The target is 8-oxo-dGTP diphosphatase from Rhodobacterales.

Target sequence: MNRRFGRQPLTGQRYTPRPGVYAIIDAGDGLLATFQEEPRPELQLPGGGIDPGESPQGALAREVMEETGYAIHGLRRLGMFHRFTYMPEYDLHAQKQCHIYAARLGPRRSEPTEDGHSAVFLPWAEACDLLAVSGDRHFVSRWLKLRR

Starting binder sequence: VSEDAREAVREMGREQLGLELTDAQVEEIAGRADRAVAVNARYEGKSASSPEWRKFVATLLEQLGERLQ

Structure prediction before any mutation:
């Protein structure tokens, strides 16, 4: 069970730092999110890891395009949070360093290329409640207050 | 909310959570799914679909199950 901004790390477990970029993509009366079907239905902010040599904004634009098929623009860094999690696909205990950006929705350029992800538009109120990651919910709530 | 939608939510609740949902839970989940698909239909430029509606119901049920634990 996740606490706000994630759980405490397991005692004695080493965690690998894993920087990532994620976007609150403003579509108007809602945001663009991703839906992940496996291992369970889960709504997430679009984003992912920053590869060595990749700029944060370049990584974010790439990840959003791969996951949703949409371009984004007007990127603005809002802050970051950490969460500690196990990534079974890599057999990895990760300290995810989640850098959160605001962005505006751009045109749809392609079909998503990332298997198991699909684009989903959420009303803002639902995003504040349904995003699986507590840090994501926190930043969306803050963003709604700021974007007025 | 139609009776067919209510029955679908109840069935999904039993299948996914092993629970009989209350009438209030059924109305809330179905209503939230209805509103979410309406928003998606506007951005996607097409009518809401049953598979999309079911994705939202499944997500709402997953959230409910986590809150009960």
């Amino acid at each position: 069970m996740n606490r706000r901004f994630g759980r405490q790390p397991l005692t004695g477990q080493r965690y690998t730092p894993r920087p990532g970029v994620y976007a609150i993509i403003d579509a108007g009366d809602g945001l663009l999110a991703t839906f992940q079907e496996e291992p369970r239905p889960e709504l997430q902010l679009p984003g992912g890891g920053i590869d060595p040599g990749e700029s944060p904004q370049g990584a974010l634009a790439r990840e959003v395009m791969e996951e949703t098929g949409y371009a984004i623009h007007g990127l603005r860094r809002l802050g970051m949070f950490h969460r500690f999690t196990y990534m079974p696909e890599y057999d990895l205990h990760a300290q995810k360093q989640c850098h959160i950006y605001a962005a505006r929705l751009g045109p749809r350029r392609s079909e998503p290329t990332e298997d198991g992800h699909s684009a989903v538009f959420l009303p803002w109120a639902e995003a504040c409640d349904l995003l699986a990651v507590s840090g994501d919910r926190h930043f969306v709530s803050r963003w709604l207050k700021l974007r007025r | 909310v139609s009776e067919d939608a209510r029955e679908a939510v109840r069935e999904m609740g039993r299948e996914q959570l092993g629970l009989e949902l209350t009438d209030a839970q059924v109305e809330e989940i179905a209503g939230r799914a209805d509103r979410a698909v309406a928003v998606n239909a506007r951005y996607e430029g097409k009518s809401a679909s049953s598979p999309e509606w079911r994705k939202f119901v499944a997500t709402l049920l997953e959230q409910l199950g986590e809150r009960l634990q």

All structures and binding outcomes here are computed predictions, not measurements.

The binder's Q69 sits in a loop and makes no lasting contact with the target. Does Q69→I weaken predicted binding?

No, it looks unaffected. I69 also stays clear of the target, which probably explains why trading a polar side chain for a nonpolar one matters so little. The starting design remains the baseline, the best design so far.

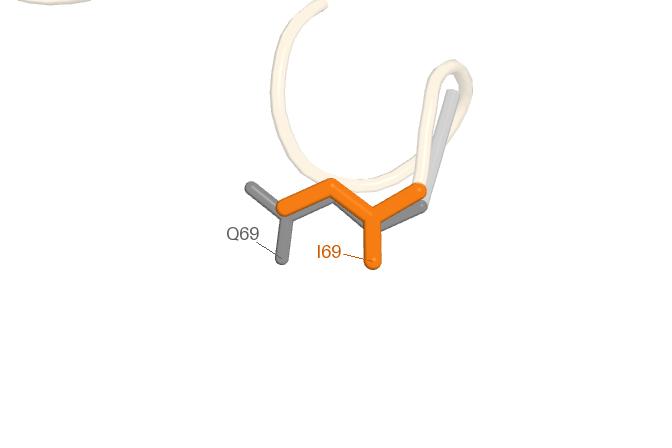
Q69→I is shown with the old side chain gray and the new one orange; target residues, blue in close-ups, are too distant to appear here. Only one of the repeated predictions is pictured each time, with dashes for its possible hydrogen bonds; some don't hold up in repeat predictions, and the text doesn't count them.

R32, in the binder's second helix, rests against target E126 and forms salt bridges with E126 and D129. Would R32→W help or hurt the modelled interaction?

Hurt, and the change is dropped. The variant has no reliable predicted placement on the target, so its contacts are unknown. A bulky, neutral ring is probably a poor substitute for a positive charge beside acidic side chains.

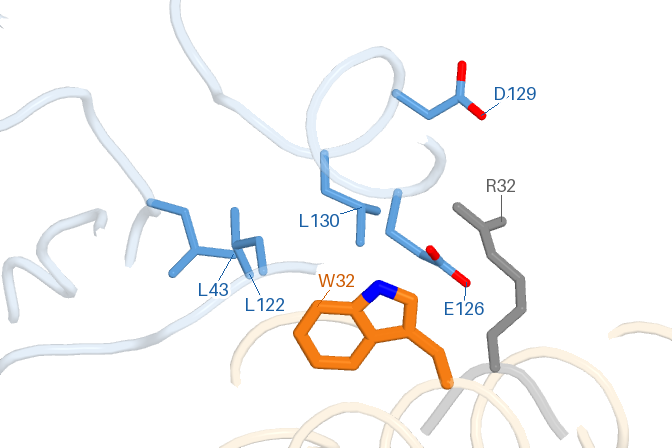
R32→W is shown with target L43, L122, E126, D129 and L130.

Binder V39, in the second helix, touches target P123, while Q63, in the third, hydrogen-bonds to the side chain and backbone of target D129. Would V39→A + Q63→R be expected to bind better or worse than the baseline?

Better, and both changes are carried forward. A39 still touches P123. R63 keeps the backbone bond and lies against target L130, though near the like charge of target R137. Binder T59 also gains contact with L130. Arginine's reach may help, but this step cannot separate the two changes.

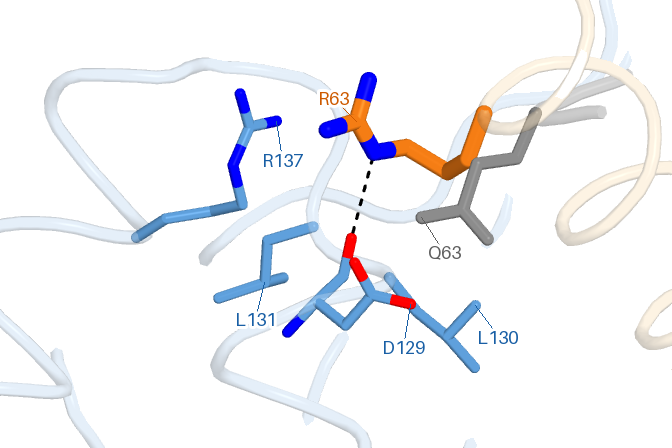
Q63→R is shown with target D129, L130, L131 and R137.

S47 lies in a binder loop and has no regular partner on the target. Could S47→G cost the binder some of its predicted grip?

No, the grip stays about as before. Glycine makes no lasting contact either, and the backbone freedom it brings seems unimportant here. The baseline keeps S47.

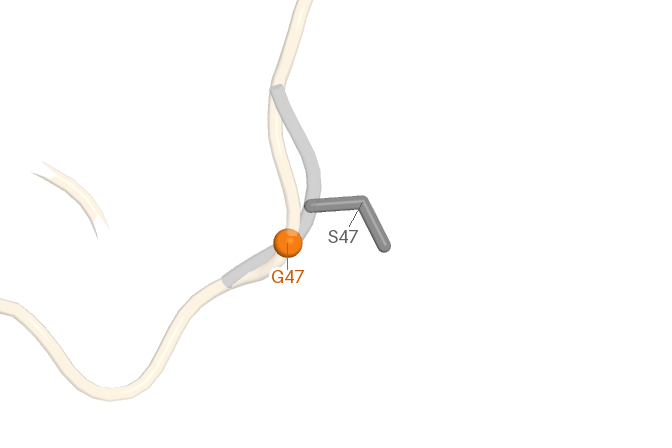
S47→G is shown with no target residue near enough to draw.

K55, in the binder's third helix, lies against target F35 and hydrogen-bonds to target S118. Does K55→F weaken computed binding?

No, it strengthens it greatly, and F55 joins the baseline. The ring nestles among target F35, P41, E42 and L43, a largely nonpolar patch that probably suits it better than a charged lysine. Elsewhere, binder R35 gains a salt bridge to target E126, binder R32 settles against target D129, and binder Y43 bonds to the backbone of target A27. Binder T59 and R63 lose contact with target L43 and L130, respectively.

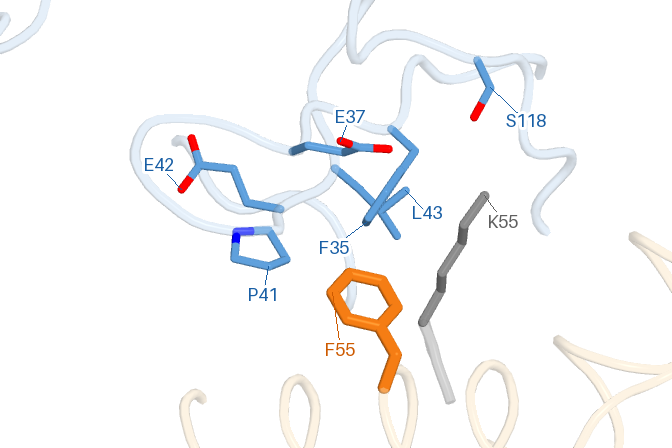
K55→F is shown with target F35, E37, P41, E42, L43 and S118.

Binder R63 now hydrogen-bonds to the backbone of target D129 and L131 and leans on D129 and R137. Would R63→M help or hurt the predicted interaction?

Hurt, badly, so R63 stays. The modelled complex is too uncertain to reveal new contacts. Methionine is long and flexible, but its side chain cannot donate hydrogen bonds, which may be part of the problem.

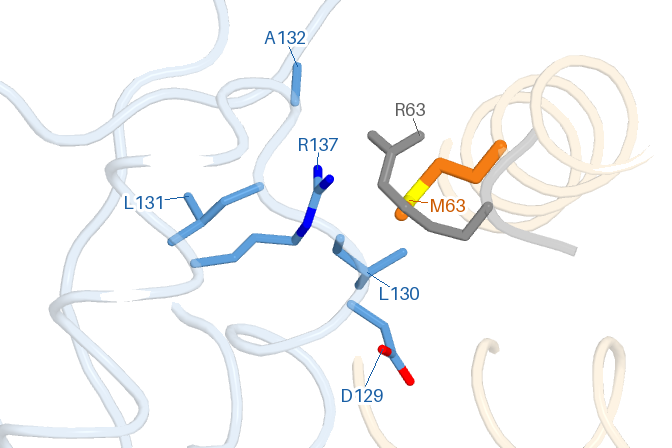
R63→M is shown with target D129, L130, L131, A132 and R137.

A36, in the binder's second helix, only grazes target F121, P123 and L130. Would the A36→H variant be predicted to bind better or worse than the baseline?

Far worse, and A36 is retained. No dependable arrangement of the complex emerges. One plausible reading is that alanine occupies a tight space where a histidine ring does not fit.

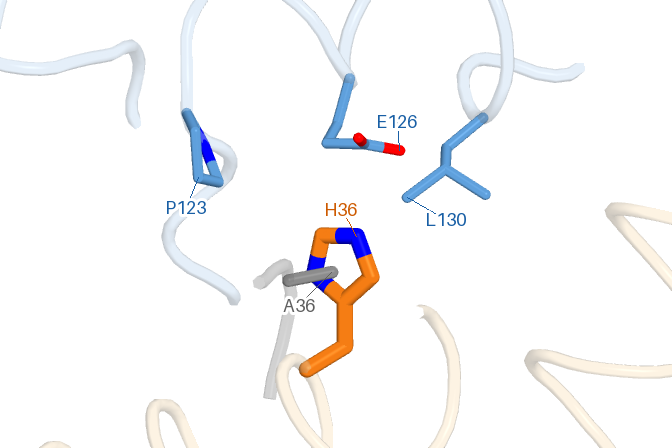
A36→H is shown with target P123, E126 and L130.

L60, in the binder's third helix, presses against target L130. Could L60→S loosen the binder's modelled grip?

No, it stays much the same, and the baseline keeps L60. Serine only brushes target D129 and L130, while binder R32 gains contact with L130, perhaps compensating. Binder E28 also comes near the like charge of D129, and binder R63 loses its bond to that residue's backbone. Leucine's bulk appears dispensable here.

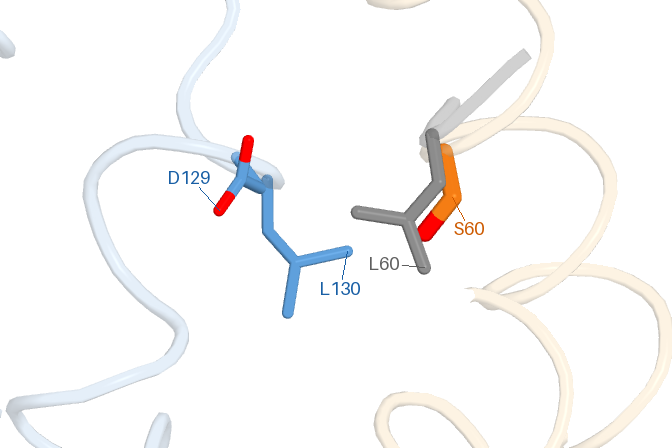
L60→S is shown with target D129 and L130.

E66, further along the binder's third helix, forms a salt bridge with target R137. Does E66→D weaken predicted binding?

Yes, it does, so E66 stays. D66 has no persistent contact with the target. Aspartate carries the same charge but is one carbon shorter, and probably cannot reach R137.

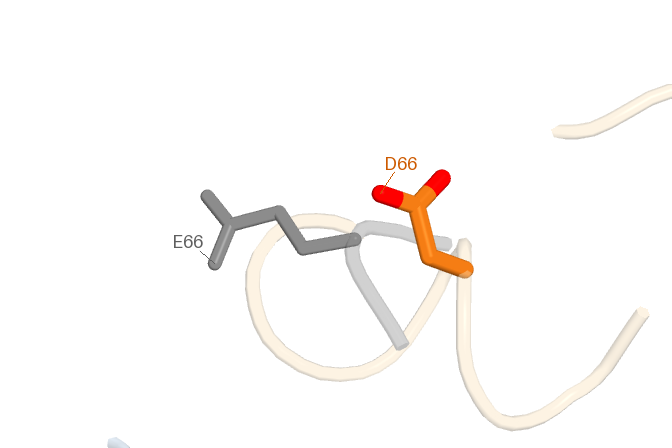
E66→D is shown with the old binder laid onto the new pose and no target residue close enough to draw.

The binder's loop residue R42 forms a salt bridge with target D29. Would R42→Q help or hurt the computed interaction?

Help, and Q42 enters the baseline. It hydrogen-bonds to the backbone of target A119, while binder Y43 loses its bond to the backbone of target A27 and its contact with target F121. A shorter, neutral amide may seat this loop more comfortably, although the contacts alone do not clearly explain the gain.

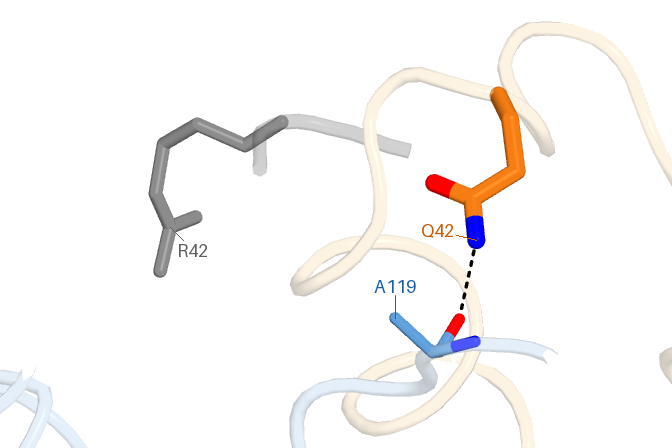
R42→Q is shown with target A119, the old binder laid onto the new pose.

Binder R32 lies against target E126 and D129 and forms salt bridges with both, while E62, in the binder's third helix, pairs with target R40. Would R32→L + E62→R be expected to bind better or worse than the baseline?

Far worse, and neither change is kept. L32 touches E126 but cannot pair with its charge, and R62 finds no stable partner. Binder Q42 loses its backbone bond, though binder Y43 and L60 gain contact with target F121 and D129, respectively. The lost salt bridges are the likely cause, but each change's share is unknown.

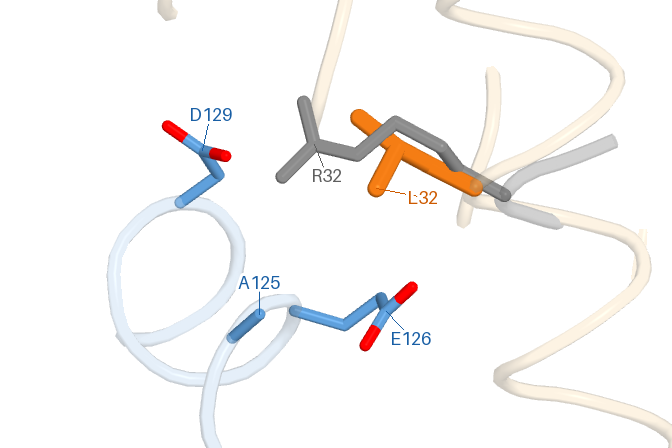
R32→L is shown with target A125, E126 and D129.

Binder F55 sits among target F35, P41, E42 and L43. Could F55→L cost the binder some of its predicted grip?

Yes, the grip loosens sharply, so F55 remains. Leucine still meets F35, P41 and L43 but misses E42. Being nonpolar is apparently not enough, and the broad, flat ring probably covers this patch more fully.

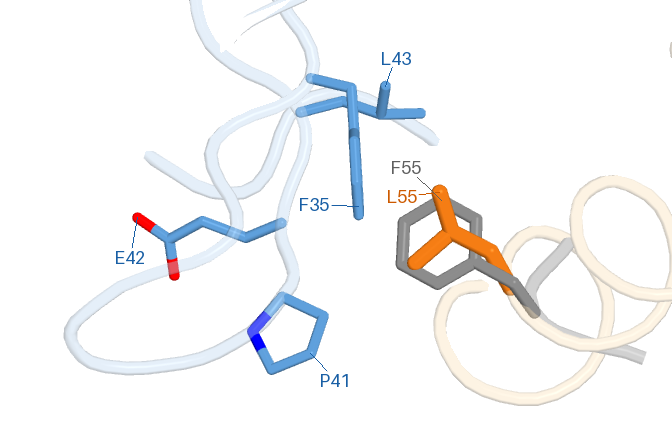
F55→L is shown with target F35, P41, E42 and L43.

S50, in a binder loop, has no consistent contact with the target. Does S50→D weaken modelled binding?

Yes, it does, and the baseline keeps S50. D50 has no partner either, but contacts shift elsewhere. Binder N40 stops resting on target F121 and binder Q42 loses its bond to target A119, while binder Y43 engages target A27 and F121. The effect may be indirect, through the loop's position, but the contacts give no clear cause.

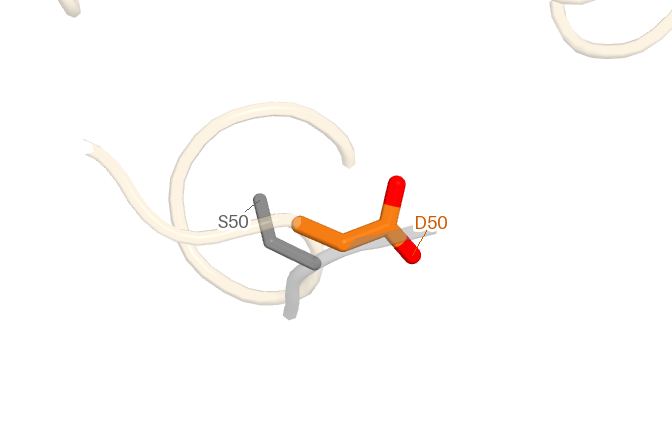
S50→D is shown with no target residue within drawing range.

Binder A36 lightly touches target F121, P123 and L130, and binder L60 rests on L130. Would A36→V + L60→S help or hurt the predicted interaction?

Neither, really, and the baseline is unchanged. V36 fits against target L122 and E126, while S60 only skims target D129 and L130. Binder R32 gains contact with L130 as binder F56 loses it, binder R63 bonds to the backbone of target L131, and binder E28 nears the like charge of D129. Since L60→S alone makes little difference on an earlier baseline, valine seems tolerated at position 36.

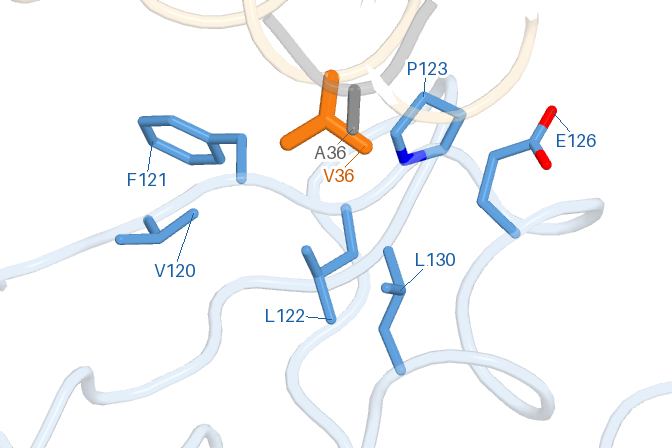
A36→V is shown with target V120, F121, L122, P123, E126 and L130.

In the current baseline, binder R63 lies against target D129 and R137, despite sharing the latter's charge. Would the R63→I variant be predicted to bind better or worse?

Far worse, so the change is discarded. I63 touches target D129, L130 and R137, but binder E66 loses its salt bridge to R137. Binder N40, Q42 and Y43 also shift their contacts as they do with S50→D. Nonpolar contact apparently cannot replace arginine's long, charged side chain beside the acidic D129.

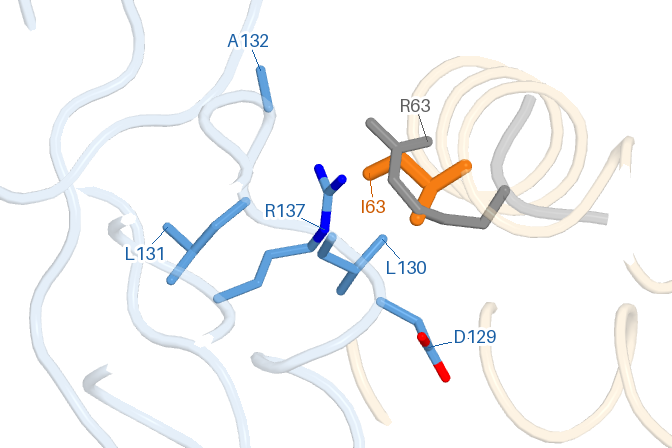
R63→I is shown with target D129, L130, L131, A132 and R137.

With binder R63 still resting on target D129 and R137, could R63→H cost the binder some of its computed grip?

Yes, a great deal, and R63 stays. H63 touches D129 and hydrogen-bonds to it, and binder L60 also meets D129, but position 63 no longer touches R137. A hydrogen bond alone seems insufficient. Arginine's combination of length, positive charge and hydrogen-bond donors may be what the alternatives lack.

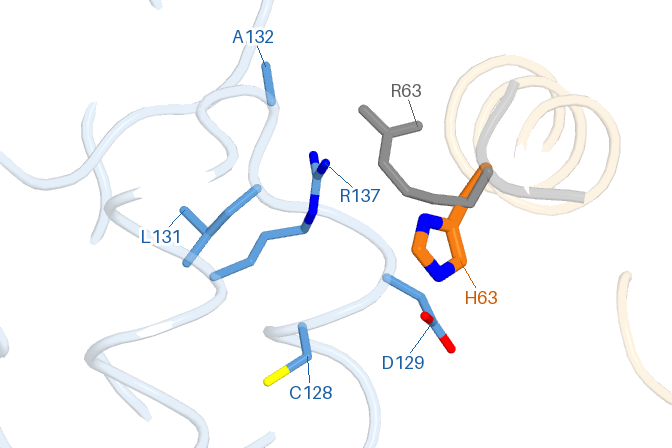
R63→H is shown with target C128, D129, L131, A132 and R137.

The best design overall carries V39→A + R42→Q + K55→F + Q63→R. It is predicted to bind far better than the starting design, and its interface is modelled with confidence.

Its sequence: VSEDAREAVREMGREQLGLELTDAQVEEIAGRADRAVAANAQYEGKSASSPEWRFFVATLLERLGERLQ

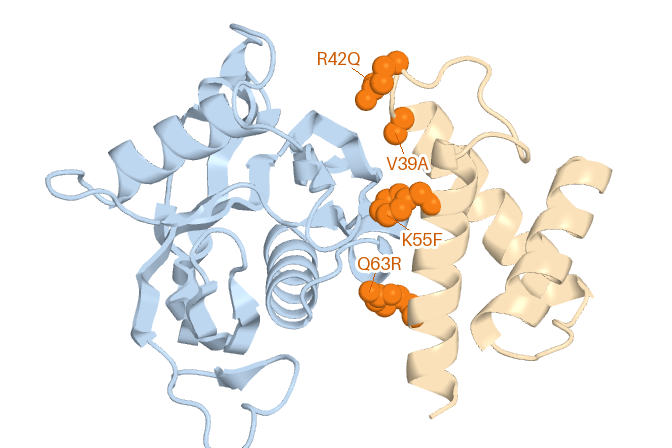
The whole final complex is shown with the target pale blue, the binder pale orange and the side chains that differ from the start as orange spheres.

Against this target, the predictions most clearly favor phenylalanine at binder position 55 and arginine at 63. The ring at 55 covers target F35, P41, E42 and L43, where lysine and leucine fare far worse. Arginine at 63 lies along target D129 and R137 and, despite the nearby like charge, far outperforms methionine, isoleucine and histidine.

They also favor complementary charges with enough reach: binder R32 facing target E126 and D129, and glutamate rather than aspartate at 66 facing target R137. Binder R35, E62 and R67 add salt bridges to target E126, R40 and D129, respectively, though none is changed on its own. In the binder's loop, glutamine is preferred to arginine at 42, and Q42 and N40 bond to the target backbone at A119 and F121. Binder A39 meets target P123, and binder F56, T59 and L60 gather around target L130, although serine serves about as well at 60. Position 36 suits a compact side chain such as alanine or valine.

The predictions argue against tryptophan at binder position 32, histidine at 36 and the joint loss of the salt bridges at 32 and 62. Positions without target contact offer no gain in these steps and are not automatically safe: the changes at 47 and 69 make little difference, but aspartate at 50 weakens predicted binding.